The target was an Asp23/Gls24 family envelope stress response protein from Tissierellia, possibly a single domain of it.

Target sequence: MEFNNELGKVSINPVVVKTIVANVLRESYGVSGLANVSPKDGIYQLLGWDNSSKGVHVALKDNNIFIDLHIVVQYGIKISTVCENVIENVKYNVENLTGLKVKSVNVNVQGIKVEGN

Starting antibody Fv (each chain numbered sequentially; H: marks heavy-chain residues, L: light-chain residues, and the target's carry no prefix): VH: QVQLVQSGAEVKKPGSSVKVSCKTSGGTSKYPVINWVRQAPGQGPEWMGRVLIIFDVINYAQKFQGRITITADKSTSTAYMELSSLTSEDTAIYYCARGAPGGPNWTLAYWGQGTLVTVSS VL: QSVLTQPPSASGTPGQRVTISCSGSSSNIGASGVNWYQHLPGTAPKLLMSSNNKRASGVPARFSGSKSGTSASLAISGLRSEDEADYYCASVDRTFMALVFGGGTKLTVL

Modelled complex:
């Protein structure tokens, strides 16, 4: 996966971005995990954290990073607050570590999980 | 602490290249990012680029694109900056610098000692 | 030329308060925090302030910073002879994802 800038191209492995995002979400209050969503029927599977990079979708266009996330949230939290914090923290950490512009972070809440089993 | 140790001063002829090394040690940073900044006599600092060492994610300042190459060796925690097609305007002190462990990587909390590069005929 | 604009010099007498300005644009200071560096000749630059107004470790409380819109300010109260140095502001330009600096202010303590 390659970036083109004004004087050349920059190559970045999308796994780097996915790894950073997964680590951010693992530390995020109110997030129970990432989800793999079937395009066929929209049914989701909650991913284990060691496998969570599969739930991070990254596109690179015009030297910008676009991130799409499918998350499962904890029961009893304010979903809008969790989503706003996820967006803010993902954008900050990806830009801070990679030095590349994050144009958008889209968060899709797929479900709610009761904590404390 | 975090320490940044740079290679020694160099005298270069116009048209040649220089390669400066920067070894980082200390601290418990999972994702060290090394920035390169130079300062010519009578001028403000200029950011040249940066590298996220462990993943080789490299960013170049537009001014130096085409003449600069930044690399890293994660096994030795060392970053390198090479500047080609040198002119007398490239005479400067070249610094590597980084953020505090876990902190913002654009905030240069730790600096190497500097490497003077003199370009003269 | 430098991306951020600073006065080239400033001066004061011991005990006075001196303010150093830094002017940028909507893509840098307007979009990012401002850092300040102190530079003594013959040494590496030293981080003085981060995030507009947060003093780096070991920096005396007489140093303070602020930001408004696309401009920032470093203030030094109780000026001392050891404060004589070059001072640089810096910010991140979010359009180019690049660290940008001011041209520097040479502070003279009279």
């Amino acid at each position: 996966m390659e970036f083109n800038n004004e004087l050349g191209k920059v190559s970045i492995n999308p796994v780097v971005v996915k790894t950073i995002v997964a680590n951010v979400l693992r530390e995020s209050y109110g997030v129970s995990g990432l989800a793999n969503v079937s395009p066929k029927d929209g049914i989701y599977q909650l991913l284990g954290w060691d496998n969570s990079s599969k739930g991070v979708h990254v596109a690179l266009k015009d030297n910008n990073i676009f991130i799409d996330l499918h998350i499962v949230v904890q029961y009893g939290i304010k979903i809008s607050t969790v989503c706003e914090n996820v967006i803010e923290n993902v954008k900050y950490n990806v830009e801070n570590l990679t030095g590349l512009k994050v144009k958008s972070v889209n968060v899709n809440v797929q479900g709610i999980k009761v904590e404390g089993n | 602490q975090v320490q940044l140790v740079q290679s020694g001063a160099e005298v270069k002829k116009p048209g040649s290249s220089v390669k400066v090394s920067c070894k980082t040690s200390g601290g418990t940073s999972k994702y060290p990012v090394i920035n390169w900044v130079r300062q010519a006599p009578g001028q403000g600092p200029e950011w040249m680029g940066r590298v996220l060492i462990i993943f080789d994610v490299i960013n170049y300042a537009q001014k130096f694109q085409g003449r600069i190459t930044i690399t890293a060796d994660k096994s030795t925690s060392t970053a390198y900056m090479e500047l080609s097609s040198l002119t007398s305007e490239d005479t400067a002190i070249y610094y590597c610098a980084r953020g505090a462990p876990g902190g913002p990587n654009w905030t240069l909390a730790y600096w190497g000692q500097g490497t003077l590069v003199t370009v003269s005929s | 030329q430098s991306v951020l604009t600073q006065p080239p010099s400033a001066s004061g007498t011991p005990g006075q308060r001196v303010t150093i300005s830094c002017s940028g644009s909507s893509s840098n200071i307007g979009a990012s925090g401002v850092n300040w560096y102190q530079h003594l000749p013959g040494t590496a630059p030293k981080l003085l302030m981060s995030s507009n107004n947060k003093r780096a470790s070991g920096v005396p409380a007489r140093f303070s910073g602020s930001k408004s819109g696309t401009s920032a300010s470093l203030a030094i109260s109780g000026l001392r002879s050891e404060d004589e140095a070059d001072y640089y502001c810096a910010s991140v330009d979010r359009t180019f994802m690049a660290l940008v600096f001011g041209g520097g202010t040479k502070l003279t303590v009279l």

All structures and binding effects here were computed, and none was measured.

## Design 1: L:R94H

L:R94, in CDR-L3, formed a salt bridge with E95 on a target helix. After L:R94H, the predicted affinity was far lower than that of the starting design, which remained the current lead. No reliable pose emerged. Histidine is shorter and mostly neutral, so it probably could not sustain the charge pair.

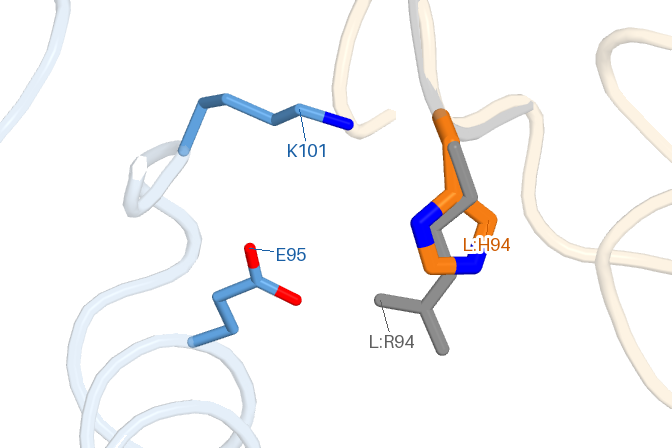
L:R94H overlaid on the earlier pose near E95 and K101, with the old side chain gray, the new one orange and target residues blue. These views use one predicted model apiece and draw its polar contacts as dashes; the text follows the consensus of the predictions, so the two can differ.

## Design 2: L:R94L

The same partner of E95 became leucine. Compared with the current lead, L:R94L was predicted to reduce affinity sharply. The model again could not place the antibody with confidence. A hydrocarbon side chain offers a carboxylate neither charge nor hydrogen bonds, which likely explained the loss.

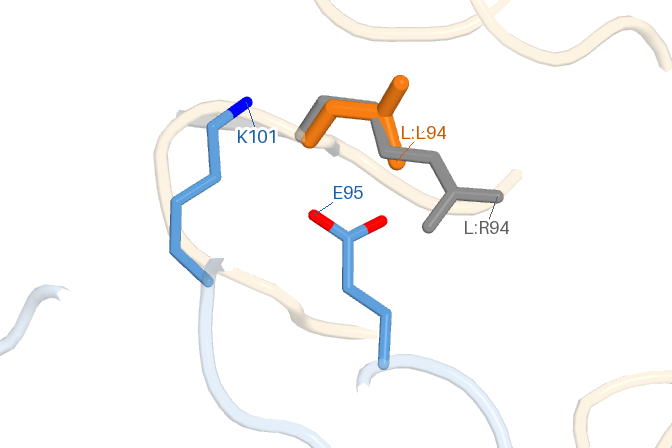
L:R94L overlaid on the earlier pose, beside E95 and K101.

## Design 3: H:I58P

H:I58, in CDR-H2, only grazed V10 on a target strand. The H:I58P variant looked like a far worse binder than the current lead in the model. Its pose was uncertain. So faint a contact hardly explained this, but proline restricts the backbone and may have displaced the flanking H:V57 and H:N59, both of which touched the target.

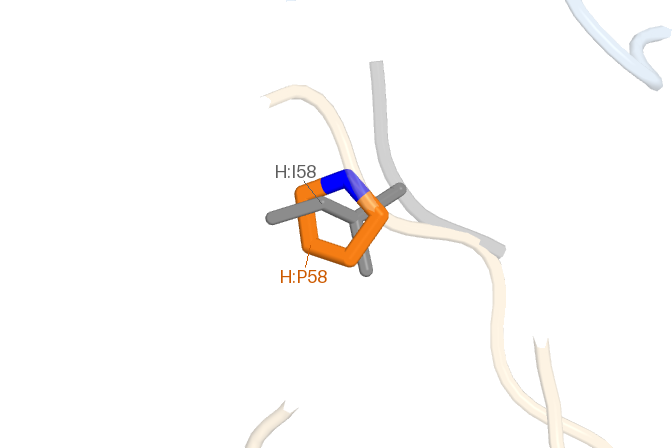
H:I58P overlaid on the earlier pose, with no target residue close enough to draw.

## Design 4: H:Y31G

H:Y31, in CDR-H1, hydrogen-bonded to N23 and rested against L97. Predicted binding after H:Y31G was greatly reduced. No dependable pose was found. Tyrosine can serve a polar and a nonpolar neighbor at once through its hydroxyl and ring; glycine supplies neither and may also have loosened the loop.

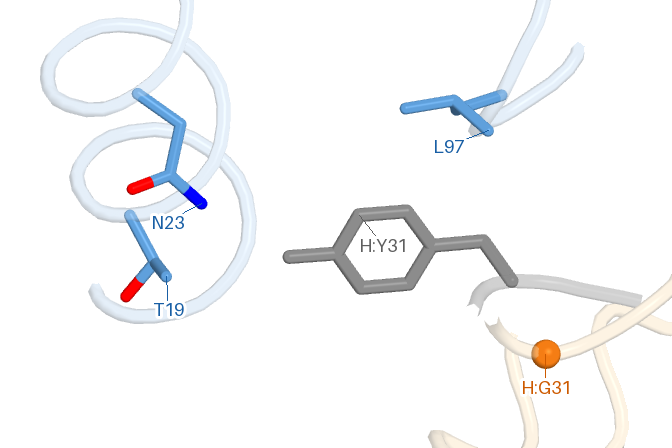
H:Y31G overlaid on the earlier pose, with T19, N23 and L97.

## Design 5: H:S29D and H:N59L

H:S29, in CDR-H1, had no lasting target contact. H:N59, in CDR-H2, hydrogen-bonded to the backbone of T98 and G99 and lay against G99. After H:S29D and H:N59L, the predicted affinity was higher, and this design became the current lead.

H:D29 stayed clear of the target, while H:L59 gave up the hydrogen bonds but still covered G99. The H:G103 backbone gained a hydrogen bond to N96, and L:R94 came near the like-charged K91. Leucine may have suited the exposed surface of a glycine, but neither edit was tested alone.

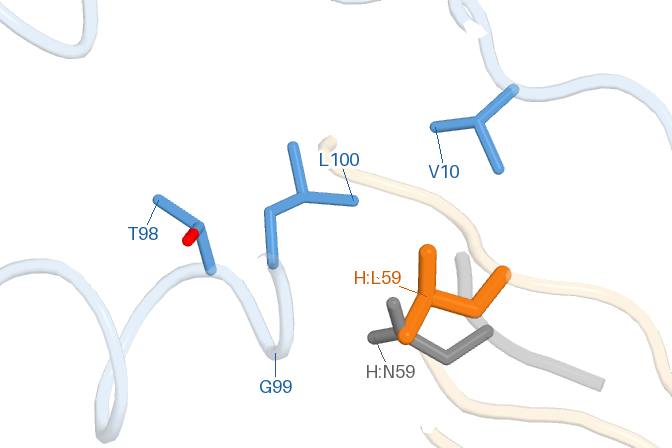
H:N59L with V10, T98, G99 and L100.

## Design 6: H:T28S

H:T28, in CDR-H1, made no consistent contact with the target. H:T28S was predicted to roughly preserve the current lead's affinity and was not carried forward. Serine made no contact either, so the missing methyl group probably mattered little.

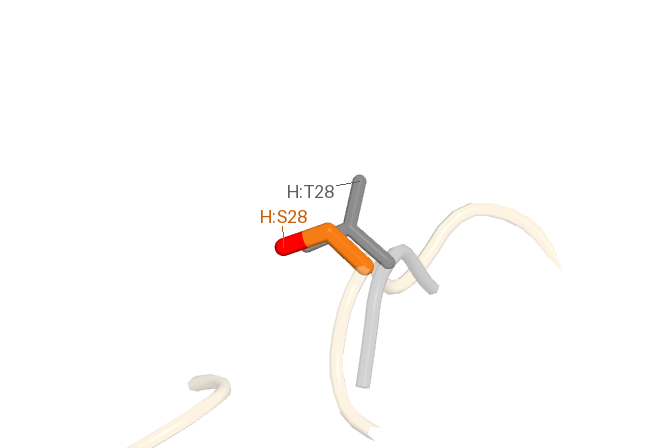
H:T28S, with no target residue near enough to show.

## Design 7: H:I58Y and L:F96Y

H:I58 brushed V10, and L:F96, in CDR-L3, leaned on E6 in a target loop. The variant with H:I58Y and L:F96Y looked like a much weaker binder in the prediction.

Neither tyrosine held a contact. H:V33 now met L97, H:V57 reached V16, and L:R94 moved away from K91. These apparently helpful changes did not explain the drop, and the two edits could not be separated.

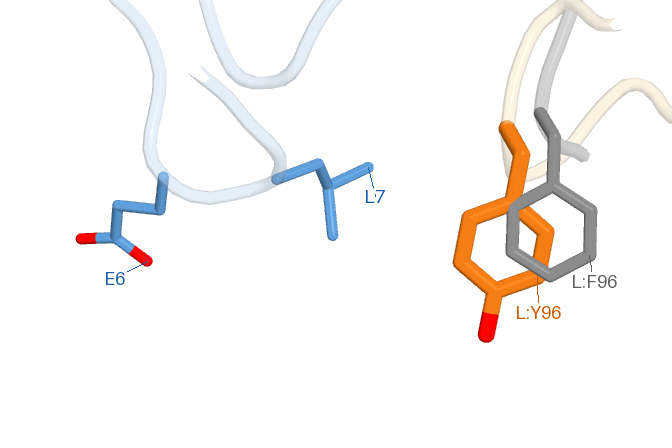
L:F96Y beside E6 and L7.

## Design 8: L:R94S

In the current lead, L:R94 paired with E95 while sitting close to K91. Computed binding after L:R94S was reduced. Serine lost the salt bridge and only skimmed K101. Any relief from repulsion by K91 seemed too small to repay the loss of the E95 pairing.

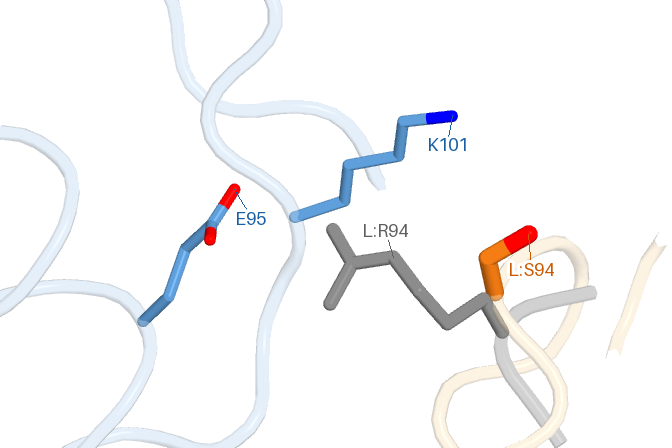
L:R94S with E95 and K101.

## Design 9: H:L59S and L:F96D

H:L59 covered G99, and L:F96 lay against E6. After H:L59S and L:F96D, the predicted affinity was lower.

H:S59 just reached T98 and G99, L:D96 held no contact, and the pose shifted. In CDR-H3, H:G103 and H:N105 lost their hydrogen bonds to N96, while H:W106 began packing against it and hydrogen-bonding to it. L:R94 also met Y92. Poorer coverage of G99 or repulsion between aspartate and E6 could have driven the rearrangement.

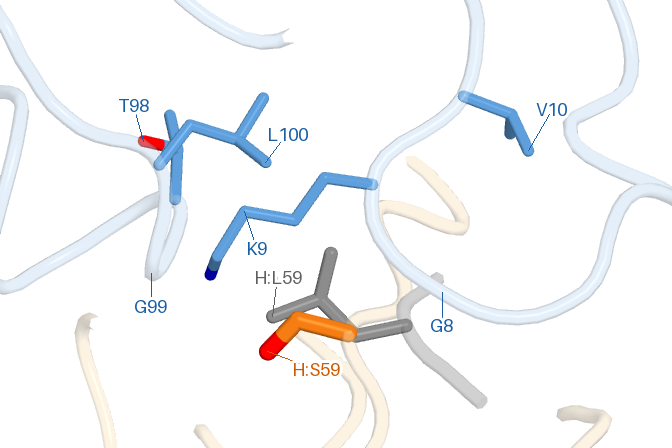
H:L59S with G8, K9, V10, T98, G99 and L100.

## Design 10: L:F96W

The phenylalanine resting on E6 was enlarged to tryptophan. Relative to the current lead, L:F96W was predicted to leave affinity about the same, and it was not kept. Tryptophan made no stable contact, suggesting that packing against E6 was dispensable. That cast some suspicion on H:I58Y in design 7, without isolating it.

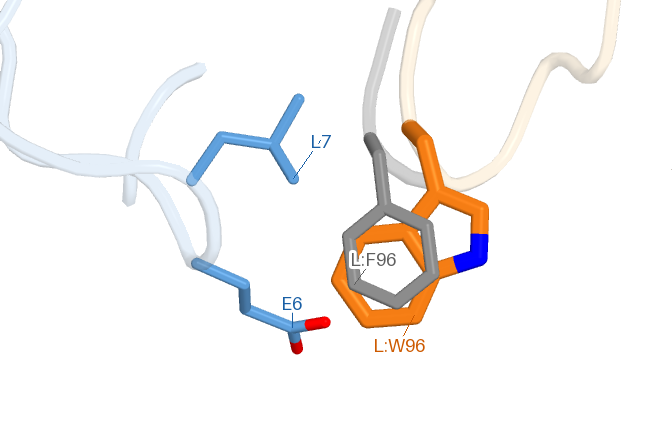
L:F96W beside E6 and L7.

## Design 11: L:R94K

L:R94, bridged to E95 and near K91, became lysine, keeping the positive charge. The L:R94K variant was modelled as a worse binder than the current lead. Lysine made only glancing contact with E95. Charge alone therefore seemed insufficient: arginine's longer reach and broad guanidinium group probably mattered, consistent with the histidine, leucine and serine results.

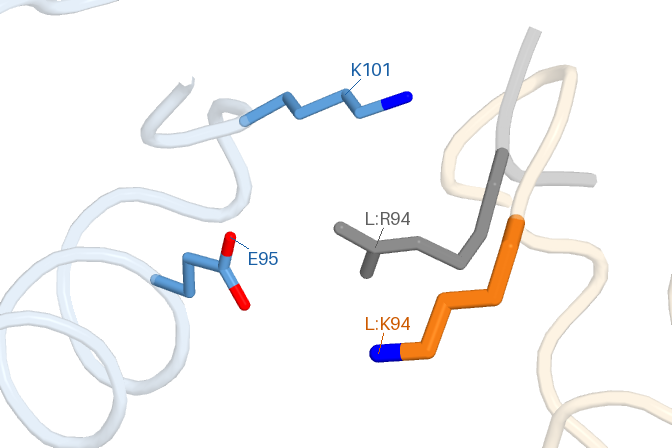
L:R94K with E95 and K101.

## Design 12: H:L59M

H:L59, lying over G99, was exchanged for methionine. Binding after H:L59M was predicted to weaken. Methionine still covered G99, so the contacts did not account for the difference. Leucine's branched, less flexible side chain may have fitted better.

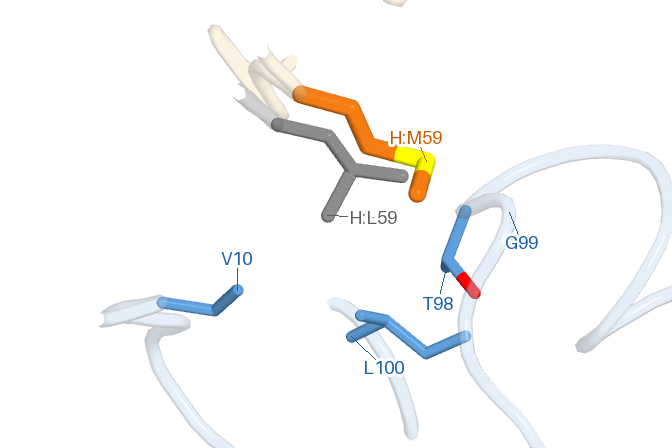
H:L59M with V10, T98, G99 and L100.

## Design 13: L:M97T and L:A98G

In CDR-L3, L:M97 packed against K101, and L:A98 lightly touched L7. After L:M97T and L:A98G, the computed affinity was lower.

L:T97 only brushed G99 and L100, and L:G98 had no steady partner. L:R94 left K91 and lost its salt bridge to E95. A shorter side chain, a more flexible backbone or both may have unsettled the loop that positioned the arginine.

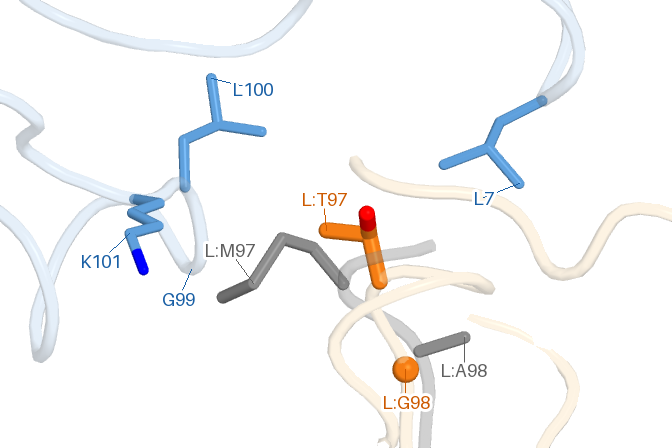
L:M97T and L:A98G with L7, G99, L100 and K101.

## Design 14: H:P32I

H:P32, next to H:Y31 in CDR-H1, had no persistent target contact. Compared with the current lead, H:P32I was predicted to enhance affinity, and it was carried forward. Isoleucine made no such contact either, so the benefit was presumably indirect. Removing proline's constraint may have let the loop seat H:Y31 more comfortably.

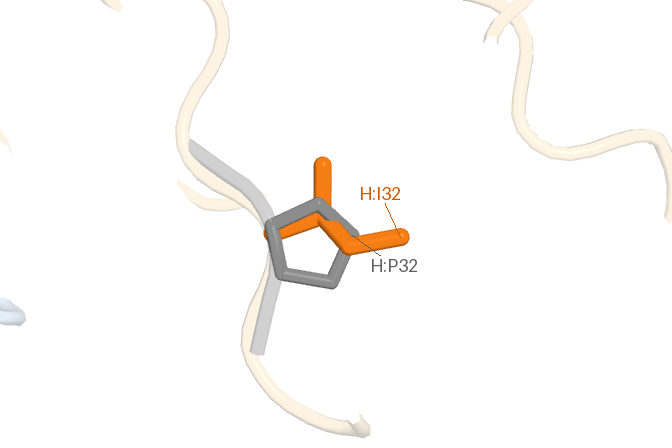
H:P32I, with no target residue within drawing range.

## Design 15: H:R50S and H:F55V

In CDR-H2, H:R50 hydrogen-bonded to the backbone of N96 and L97, and H:F55 packed against V16. The variant with H:R50S and H:F55V looked like a far poorer binder in the model and was dropped. It gave no trustworthy pose. Serine likely could not reach the carbonyls near the helix end, and valine offered V16 less surface, but their separate costs were unknown.

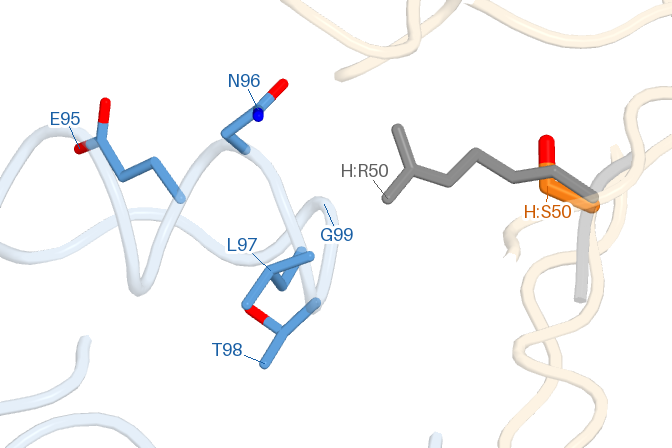
H:R50S overlaid on the earlier pose, with E95, N96, L97, T98 and G99.

## What the predictions favored

The best design was design 14, carrying H:S29D, H:P32I and H:N59L: VH: QVQLVQSGAEVKKPGSSVKVSCKTSGGTDKYIVINWVRQAPGQGPEWMGRVLIIFDVILYAQKFQGRITITADKSTSTAYMELSSLTSEDTAIYYCARGAPGGPNWTLAYWGQGTLVTVSS VL: QSVLTQPPSASGTPGQRVTISCSGSSSNIGASGVNWYQHLPGTAPKLLMSSNNKRASGVPARFSGSKSGTSASLAISGLRSEDEADYYCASVDRTFMALVFGGGTKLTVL

It was predicted to bind far better than the start, with moderate confidence in the modelled interface.

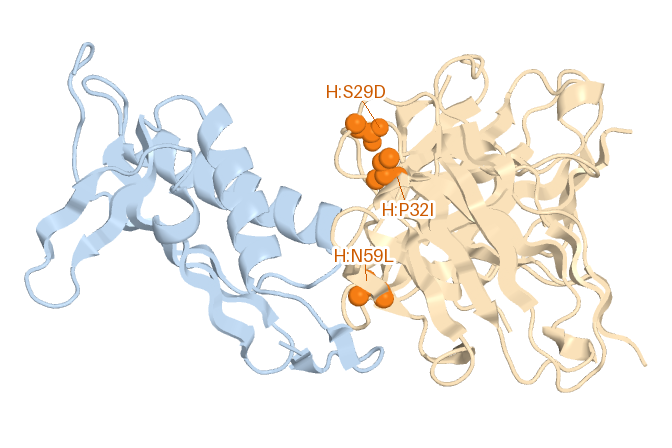
The final complex, with the target pale blue, the binder pale orange and side chains that differ from the start as orange spheres.

The predictions favored a binder gripping the helix end and loop from E95 to K101. Arginine at L:94, paired with E95, outperformed every substitute despite nearby K91, and in the final model its backbone also bonded to K101. Hydrogen bonds from H:R50, H:G103 and H:N105 held N96, with H:R50 also reaching the L97 backbone. Tyrosine at H:31 linked N23 and L97.

Nonpolar side chains supplied the surrounding packing: H:L52 on L97, H:F55 on V16, H:V57 on I12 and T98, H:L59 and H:W106 on G99, and L:M97 on K101. Leucine was preferred to methionine at H:59, and isoleucine to proline at H:32. H:28 tolerated serine, and L:96 tolerated tryptophan.

The predictions argued against replacing L:R94, even with lysine, removing the H:Y31 side chain, or putting proline at H:58. They also disfavored shrinking H:R50 with H:F55 or L:M97 with L:A98, and combining H:I58Y with L:F96Y or H:L59S with L:F96D, though these edits were tested only in pairs.